Designing a minibinder for a DUF2806 protein

This site on the DUF2806 domain-containing protein of Enterobacter hormaechei poses a problem of mixed chemistry. Its strands expose aromatic and aliphatic side chains beside charged groups and backbone atoms, and a binder that covers one kind of surface must also accommodate the other.

Target sequence: MDKRDAELITTLGTTVWNQHNLPLPIVFSYEDDSIQKIGLNYDSLRHLESIGVITLGNMSYSVQFEKDFGYFIYYGRTIVIKINTSNKNPFLPKKPNSVDIGMVLLTNIGRELIRICGSKPDEDYFYSTLQEFMEENEVFTPLQ

Starting binder, 94 residues: MDFLSDDDLSDDDREIRREAFGELAKDFIEAIEEGDEEDAEEALAALENILSHFSPEEIDEIVERAIARFPETMSDRGRRRILSLAEEAERRNR

Structure prediction before any mutation:
């Protein structure tokens, strides 16, 4: 793995949350300003896929929950989400107990590399992602 | 940073946070047992975040419930870390 690849993996690490001890990148769009600001774009994501670190999806991946709530951790910050199953229009399909996490999944190799990459949080990325969660769900964020 | 204040939370929403503490405590214990120190420290910080919303009396109840749920899977190290966290949170939330 060359030095540029290690730097790009570290950049990806800034998008990684923890969910039940599983590292989970949350990238809704490579066109988001917060994503591009940290150094990710279409070309860099395609490169990460080509070297076996991630899988890119055409559609958003999601996480399923057994209950109508879940949580994600971002560098020690806990986001508790009350999954919006009660705000249903009777003329629309029922929303499952799931939360969209965007277009990126880590491979097994990616998970191992992320654990050692030394990445740091980014404030703009965090709040942009929280905004996306709030659009679909009720979010309980601890005060800092 | 504050999208909802504690004053806006219903009793049901507060109970969801209590339940989340129990699930995070399990994650913390699993990380300790797997030797994943980074995950363990992150889970511990997340546990601290949740406790910041509760009174000292509530913290005692939440922590006691969590410890009781997983007695055989909770290591002495993990238990001590959670109890220490609770004591610190109680001092801060007085």
């Amino acid at each position: 793995m060359d030095k540029r690849d290690a730097e790009l993996i570290t950049t990806l690490g800034t998008t990684v949350w923890n969910q039940h001890n599983l590292p989970l990148p949350i990238v809704f769009s490579y066109e988001d300003d917060s994503i591009q600001k940290i150094g990710l774009n279409y070309d860099s994501l395609r490169h990460l896929e080509s070297i076996g670190v991630i899988t890119l999806g055409n559609m958003s991946y999601s996480v399923q929950f057994e209950k109508d709530f879940g949580y994600f951790i971002y560098y020690g910050r806990t986001i508790v989400i009350k999954i919006n199953t009660s705000n249903k229009n009777p003329f629309l399909p029922k929303k499952p107990n799931s939360v969209d996490i965007g277009m990126v999944l880590l491979t097994n190799i990616g998970r191992e590399l992320i654990r050692i990459c030394g990445s740091k949080p980014d404030e703009d990325y965090f709040y942009s992602t929280l905004q996306e969660f709030m659009e679909e769900n009720e979010v309980f964020t601890p005060l800092q | 940073m504050d999208f909802l204040s504690d004053d806006d939370l219903s009793d049901d929403d507060r109970e969801i946070r209590r339940e989340a503490f129990g699930e995070l405590a399990k994650d913390f214990i699993e990380a300790i047992e797997e030797g994943d120190e980074e995950d363990a420290e992150e889970a511990l910080a997340a546990l601290e975040n949740i406790l910041s919303h509760f009174s000292p009396e509530e913290i005692d109840e939440i922590v006691e419930r969590a410890i009781a749920r997983f007695p055989e899977t909770m290591s002495d190290r993990g238990r001590r870390r959670i109890l220490s966290l609770a004591e610190e949170a109680e001092r801060r939330n007085r």

All structures here are computer models, and all effects on binding are predicted from them rather than measured. Each candidate is made from, and compared with, the best design so far, called the parent. Residues belong to the binder unless marked as the target's.

1. Q: What does E30P/A46R do? E30 in helix 1 grazes target N21, while A46 in helix 2 rests against target I73 and hydrogen-bonds through its backbone to target T78. A: Predicted affinity is far lower, and no reliable pose emerges. Proline may disrupt the helix, or arginine may overfill a tight space.

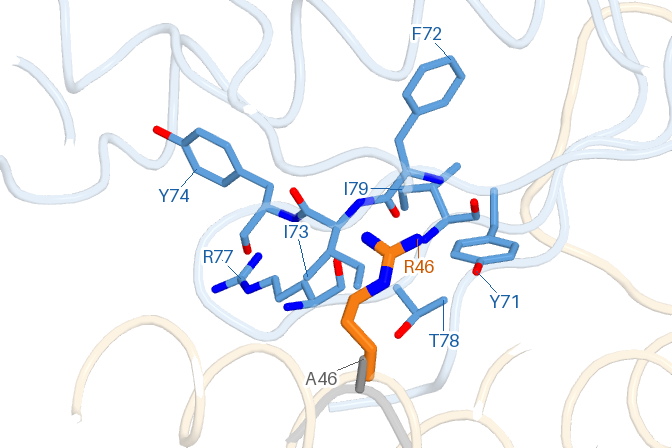
A46R laid onto the parent's pose near target I73 and T78, with the old side chain gray, the new one orange and target residues blue. These views use one predicted model apiece and draw its polar contacts as dashes; the text counts only contacts that most of the models share.

2. Q: How does A31Q/N49W fare? A31 in helix 1 brushes target N21, and N49 in helix 2 hydrogen-bonds to the backbone of target T78. A: Predicted affinity is much lower. The binder cannot be placed with confidence, so tryptophan's bulk is only one possible cause.

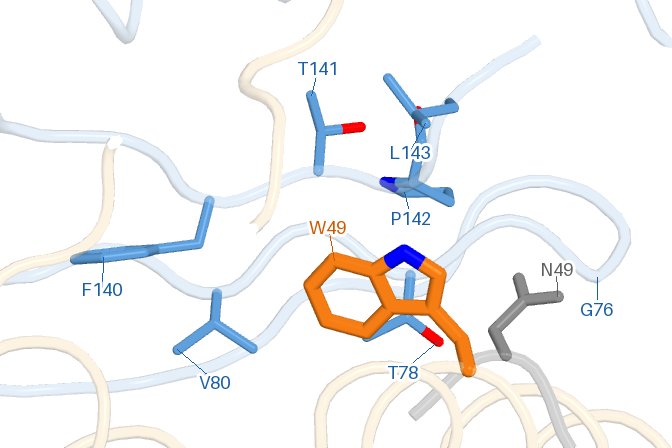
N49W near target T78, F140 and P142.

3. Q: What follows from E23D/E42V? E23 in helix 1 touches target Y71. E42 in helix 2 touches target I73 and hydrogen-bonds to target N18 and the backbone of target Y75 and G76. A: The candidate has lower predicted affinity. Its pose is uncertain, but valine's side chain cannot form those hydrogen bonds, which may contribute.

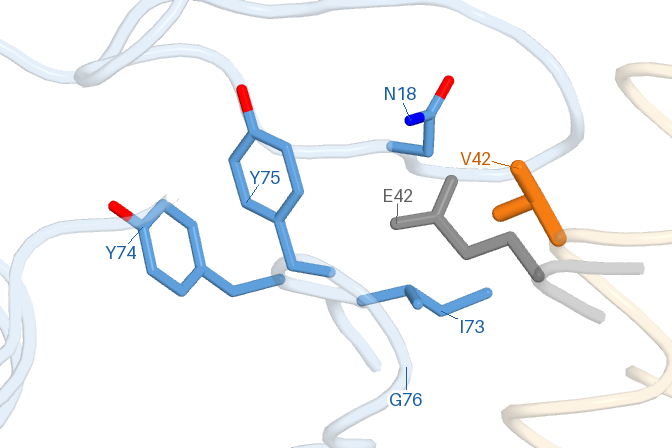
E42V beside target N18, I73, Y75 and G76.

4. Q: What about R17F/N49H? R17 in helix 1 scarcely reaches target F140 and T141, and N49 bonds to the backbone of target T78. A: Predicted affinity is higher, and this becomes the parent. F17 settles against target V80, F140 and P142. H49 contacts target R77, T78 and P142, hydrogen-bonding to the backbone of the latter two. Phenylalanine plausibly suits the nonpolar patch, while histidine combines packing with polarity, but their contributions cannot be separated.

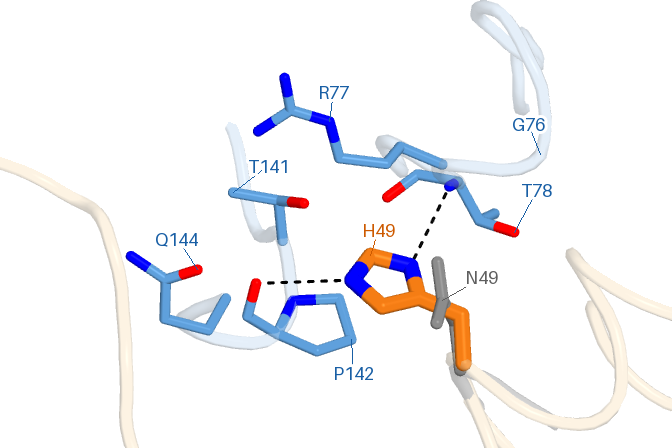
N49H among target R77, T78 and P142.

5. Q: What does L24V change? L24 in helix 1 lies against target Y71 and I73. A: Predicted affinity is about the same, and L24 stays. Valine reaches both residues, so a smaller hydrophobic side chain seems sufficient.

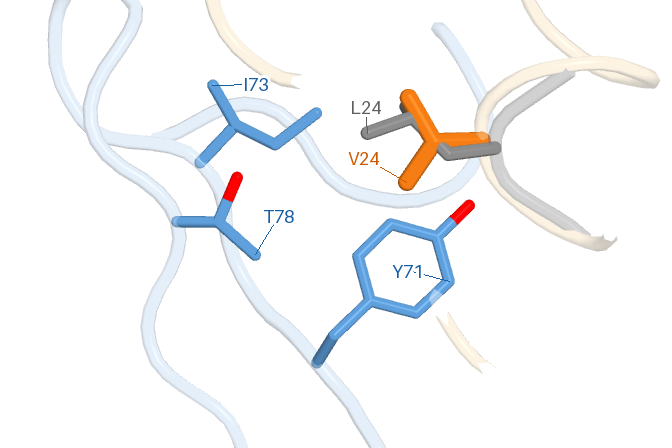
L24V beside target Y71 and I73.

6. Q: How does D2V/A20V compare? D2 in the N-terminal loop skims target M134, N137 and V139, and A20 in helix 1 only just meets target F69, Y71 and V80. A: Far higher predicted affinity makes this the new parent. V2 contacts target L143, and V20 nestles against target F69, Y71 and V80. Filling that hydrophobic patch, removing a charge near nonpolar surface, or both could explain the gain.

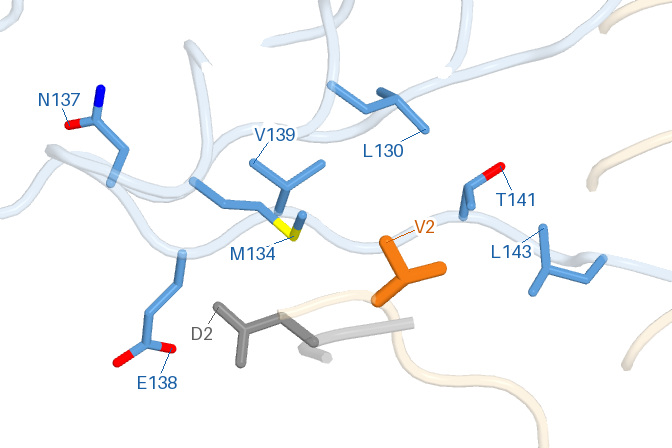
D2V near target M134, V139 and L143.

7. Q: What does A46S do? A46 touches target I73, and its backbone hydrogen-bonds with target G76 and T78. A: Predicted affinity is lower. Serine keeps those contacts and adds a hydrogen bond to target T78, but F17 loses target P142. The new bond may not repay the cost of stripping water from a hydroxyl in such close quarters.

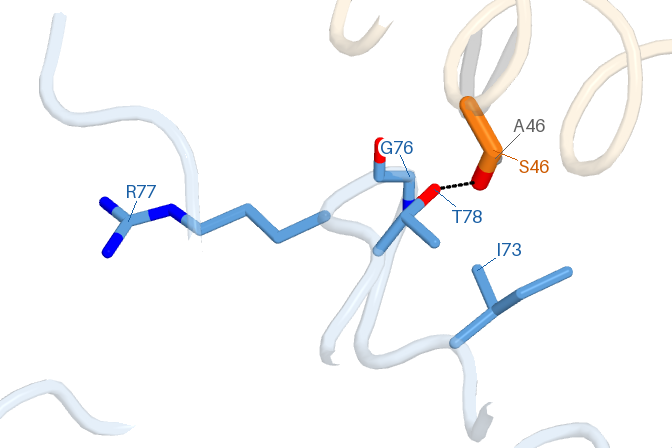
A46S beside target I73, G76 and T78.

8. Q: What happens with H49I? H49 lies against target R77, T78 and P142 and bonds to the target's backbone. A: Predicted affinity falls far below the parent's. Isoleucine retains only its packing with target P142. E23 gains target H20, but E42 stops packing against target Y75 and A46 loses its backbone bonds to the target. Histidine's hydrogen bonds and flat ring probably help seat helix 2.

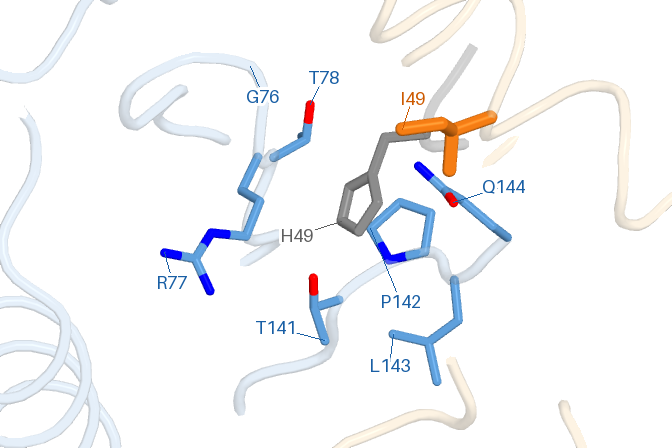
H49I near target R77, T78 and P142.

9. Q: How does E42Q/A46S fare? E42 engages target N18, I73, Y75 and G76, and A46 meets target I73, G76 and T78. A: The pair gives lower predicted affinity. Q42 keeps only a bond to the backbone of target Y75, although S46 bonds to target G76 and T78 and S5 gains target L143. A46S was unfavorable alone, so the cost of glutamine remains unclear.

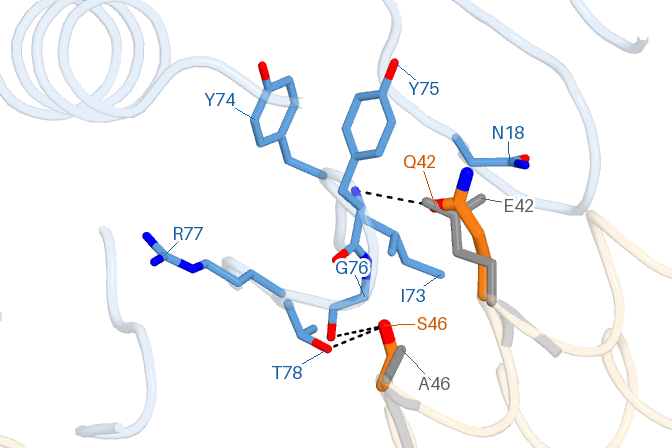
E42Q/A46S with target N18, Y75, G76 and T78.

10. Q: What results from D39S/E42F? D39 in helix 2 forms a salt bridge with target R115, and both D39 and E42 hydrogen-bond to target N18. A: Predicted affinity comes out lower. S39 touches target N21 and F42 touches target N18 and Y75, without the former polar bonds. Packing seems a poor replacement here, even though L4 gains backbone bonds to target T141 and L143.

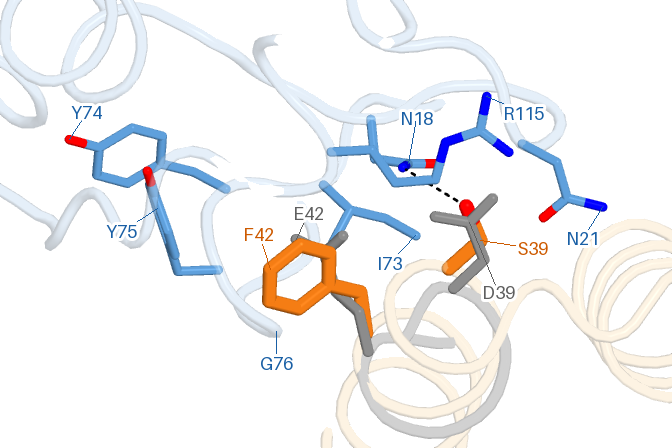
D39S/E42F near target N18, N21, Y75 and R115.

11. Q: What does F3Y do? In this parent, loop residue F3 leans on target F140. A: Predicted affinity is essentially unchanged, and F3 is kept. Tyrosine merely grazes target L143, suggesting that the loop can rearrange at little cost.

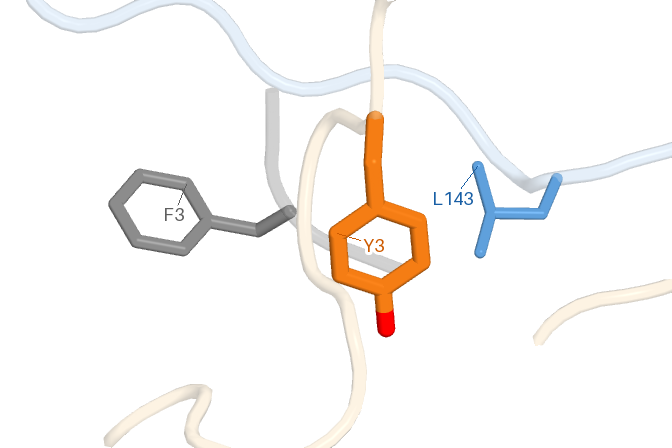
F3Y near target L143, with the parent laid onto the new pose.

12. Q: And A45L? A45 in helix 2 lightly touches target G76. A: Predicted affinity holds about level, so the parent stands. Leucine makes fuller contact with that glycine, which probably offers too little surface to matter.

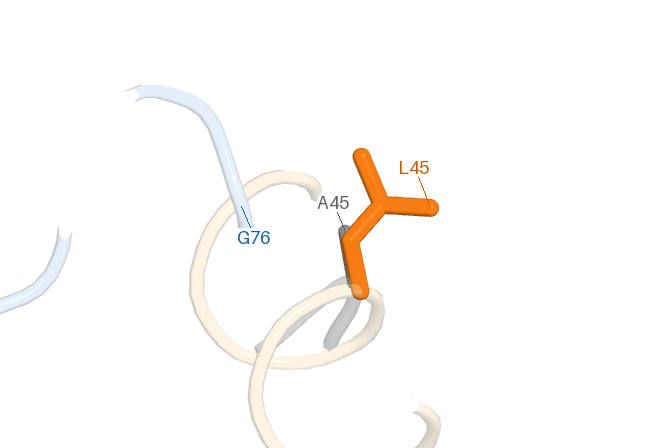
A45L beside target G76.

13. Q: How does V2A/D27N compare? V2 contacts target L143. D27 in helix 1 hydrogen-bonds to target H20 and Y71 and, through its backbone, to target N21. A: Predicted affinity is lower. N27 preserves those bonds, but A2 has no stable contact and D39 loses its bond to target N18. Reduced loop packing or the missing charge at 27 could be responsible.

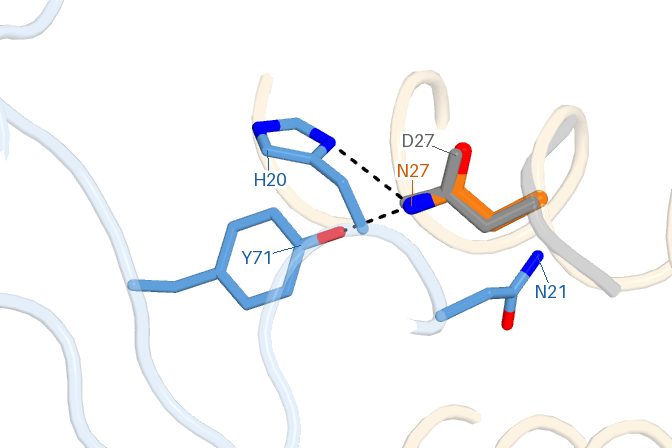
D27N with target H20, N21 and Y71.

14. Q: What does E30A change? E30 makes only glancing contact with target N21. A: Predicted affinity hardly moves, and E30 remains. Alanine's contact is similarly faint. D39 loses its salt bridge with target R115, hinting that this bridge is dispensable.

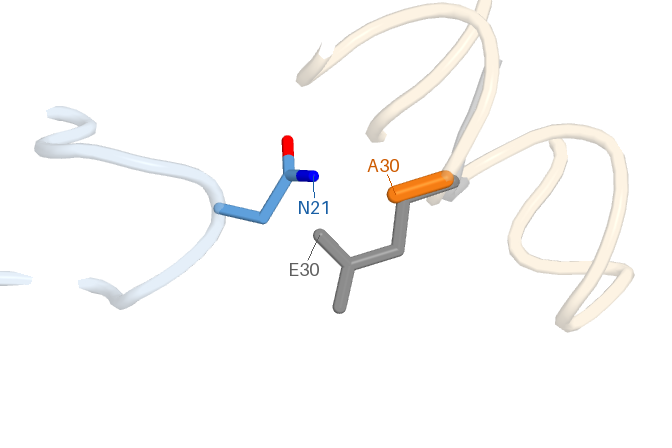
E30A beside target N21.

15. Q: What about F3H/E23R? F3 rests on target F140, while E23 skirts target H20, K67 and Y71. A: With similar predicted affinity, the candidate does not replace the parent. H3 brushes target T141, and R23 lies against target H20 and Y71. Both positions may be tolerant, or their effects may cancel.

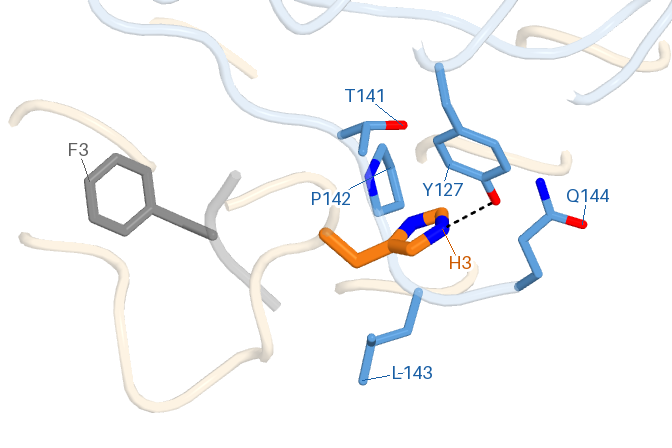
F3H near target Y127, T141 and L143, with the parent laid onto the new pose.

16. Q: What follows from H53L? H53 in helix 2 sits against target P142. A: Predicted affinity is higher, and the substitution is carried forward. Leucine contacts the same proline and probably matches its nonpolar ring better. The loop may also contribute, as V2 and L4 gain backbone bonds to target T141 and F3 gains target Y127.

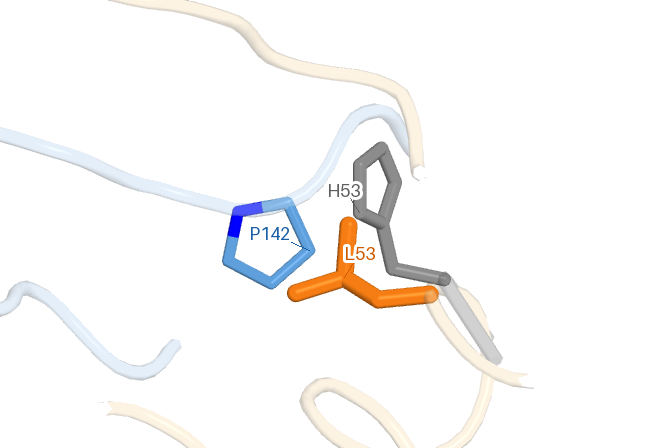
H53L beside target P142.

17. Q: How does E19D/R81L fare? E19 in helix 1 forms a salt bridge with target K67 and touches target F69. R81 in helix 4 has no lasting target contact. A: Predicted affinity is lower than the parent's. D19 keeps both contacts and L81 stays off the interface, while D39 loses its bond to target N18. The contacts at the substituted positions do not explain the drop.

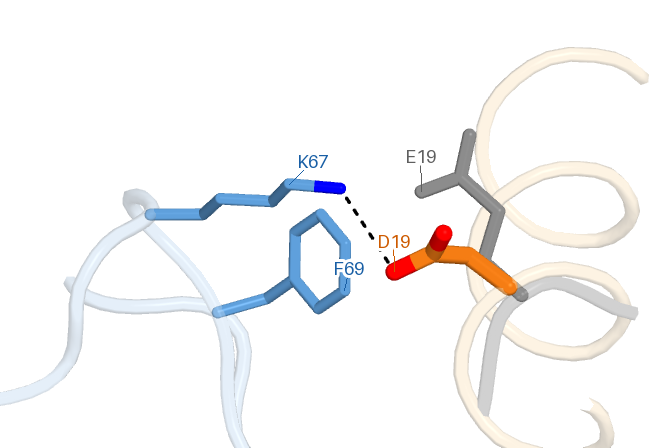
E19D with target K67 and F69.

The best design is candidate 16, which carries D2V/R17F/A20V/N49H/H53L. Its interface is modelled confidently, and its predicted affinity is far higher than that of the starting binder.

Final sequence: MVFLSDDDLSDDDREIFREVFGELAKDFIEAIEEGDEEDAEEALAALEHILSLFSPEEIDEIVERAIARFPETMSDRGRRRILSLAEEAERRNR

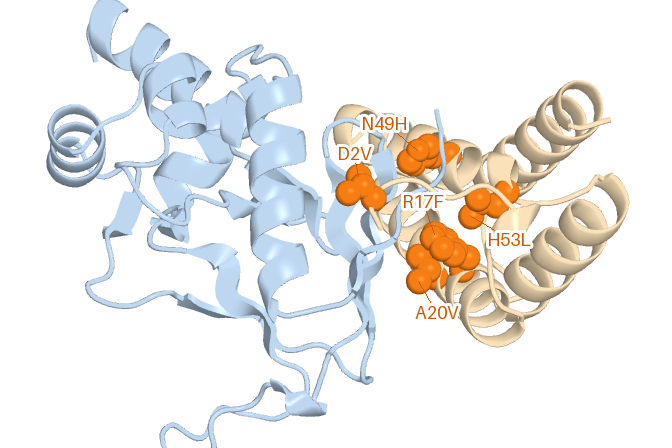
The final complex, with the target pale blue, the binder pale orange and side chains that differ from the start as orange spheres.

For this target, the predictions favor a hydrophobic face made of F17, V20, leucine or valine at 24, and L53, covering target F69, Y71, I73, V80, F140 and P142. They also favor a nonpolar V2 in a loop that pairs with the backbone of target T141 and L143. The gains at 2, 17 and 20 come only from paired substitutions.

Along helix 2, the models prefer a small alanine at 46 and a histidine at 49 that both packs and hydrogen-bonds. Less directly, they support keeping acidic residues at 27, 39 and 42, facing target H20, Y71, N18 and nearby backbone. The substitutions tried at 3 and 45 offer little. The clearest things to avoid are serine at 46 and isoleucine at 49, while proline at 30, arginine at 46 and tryptophan at 49 remain suspect.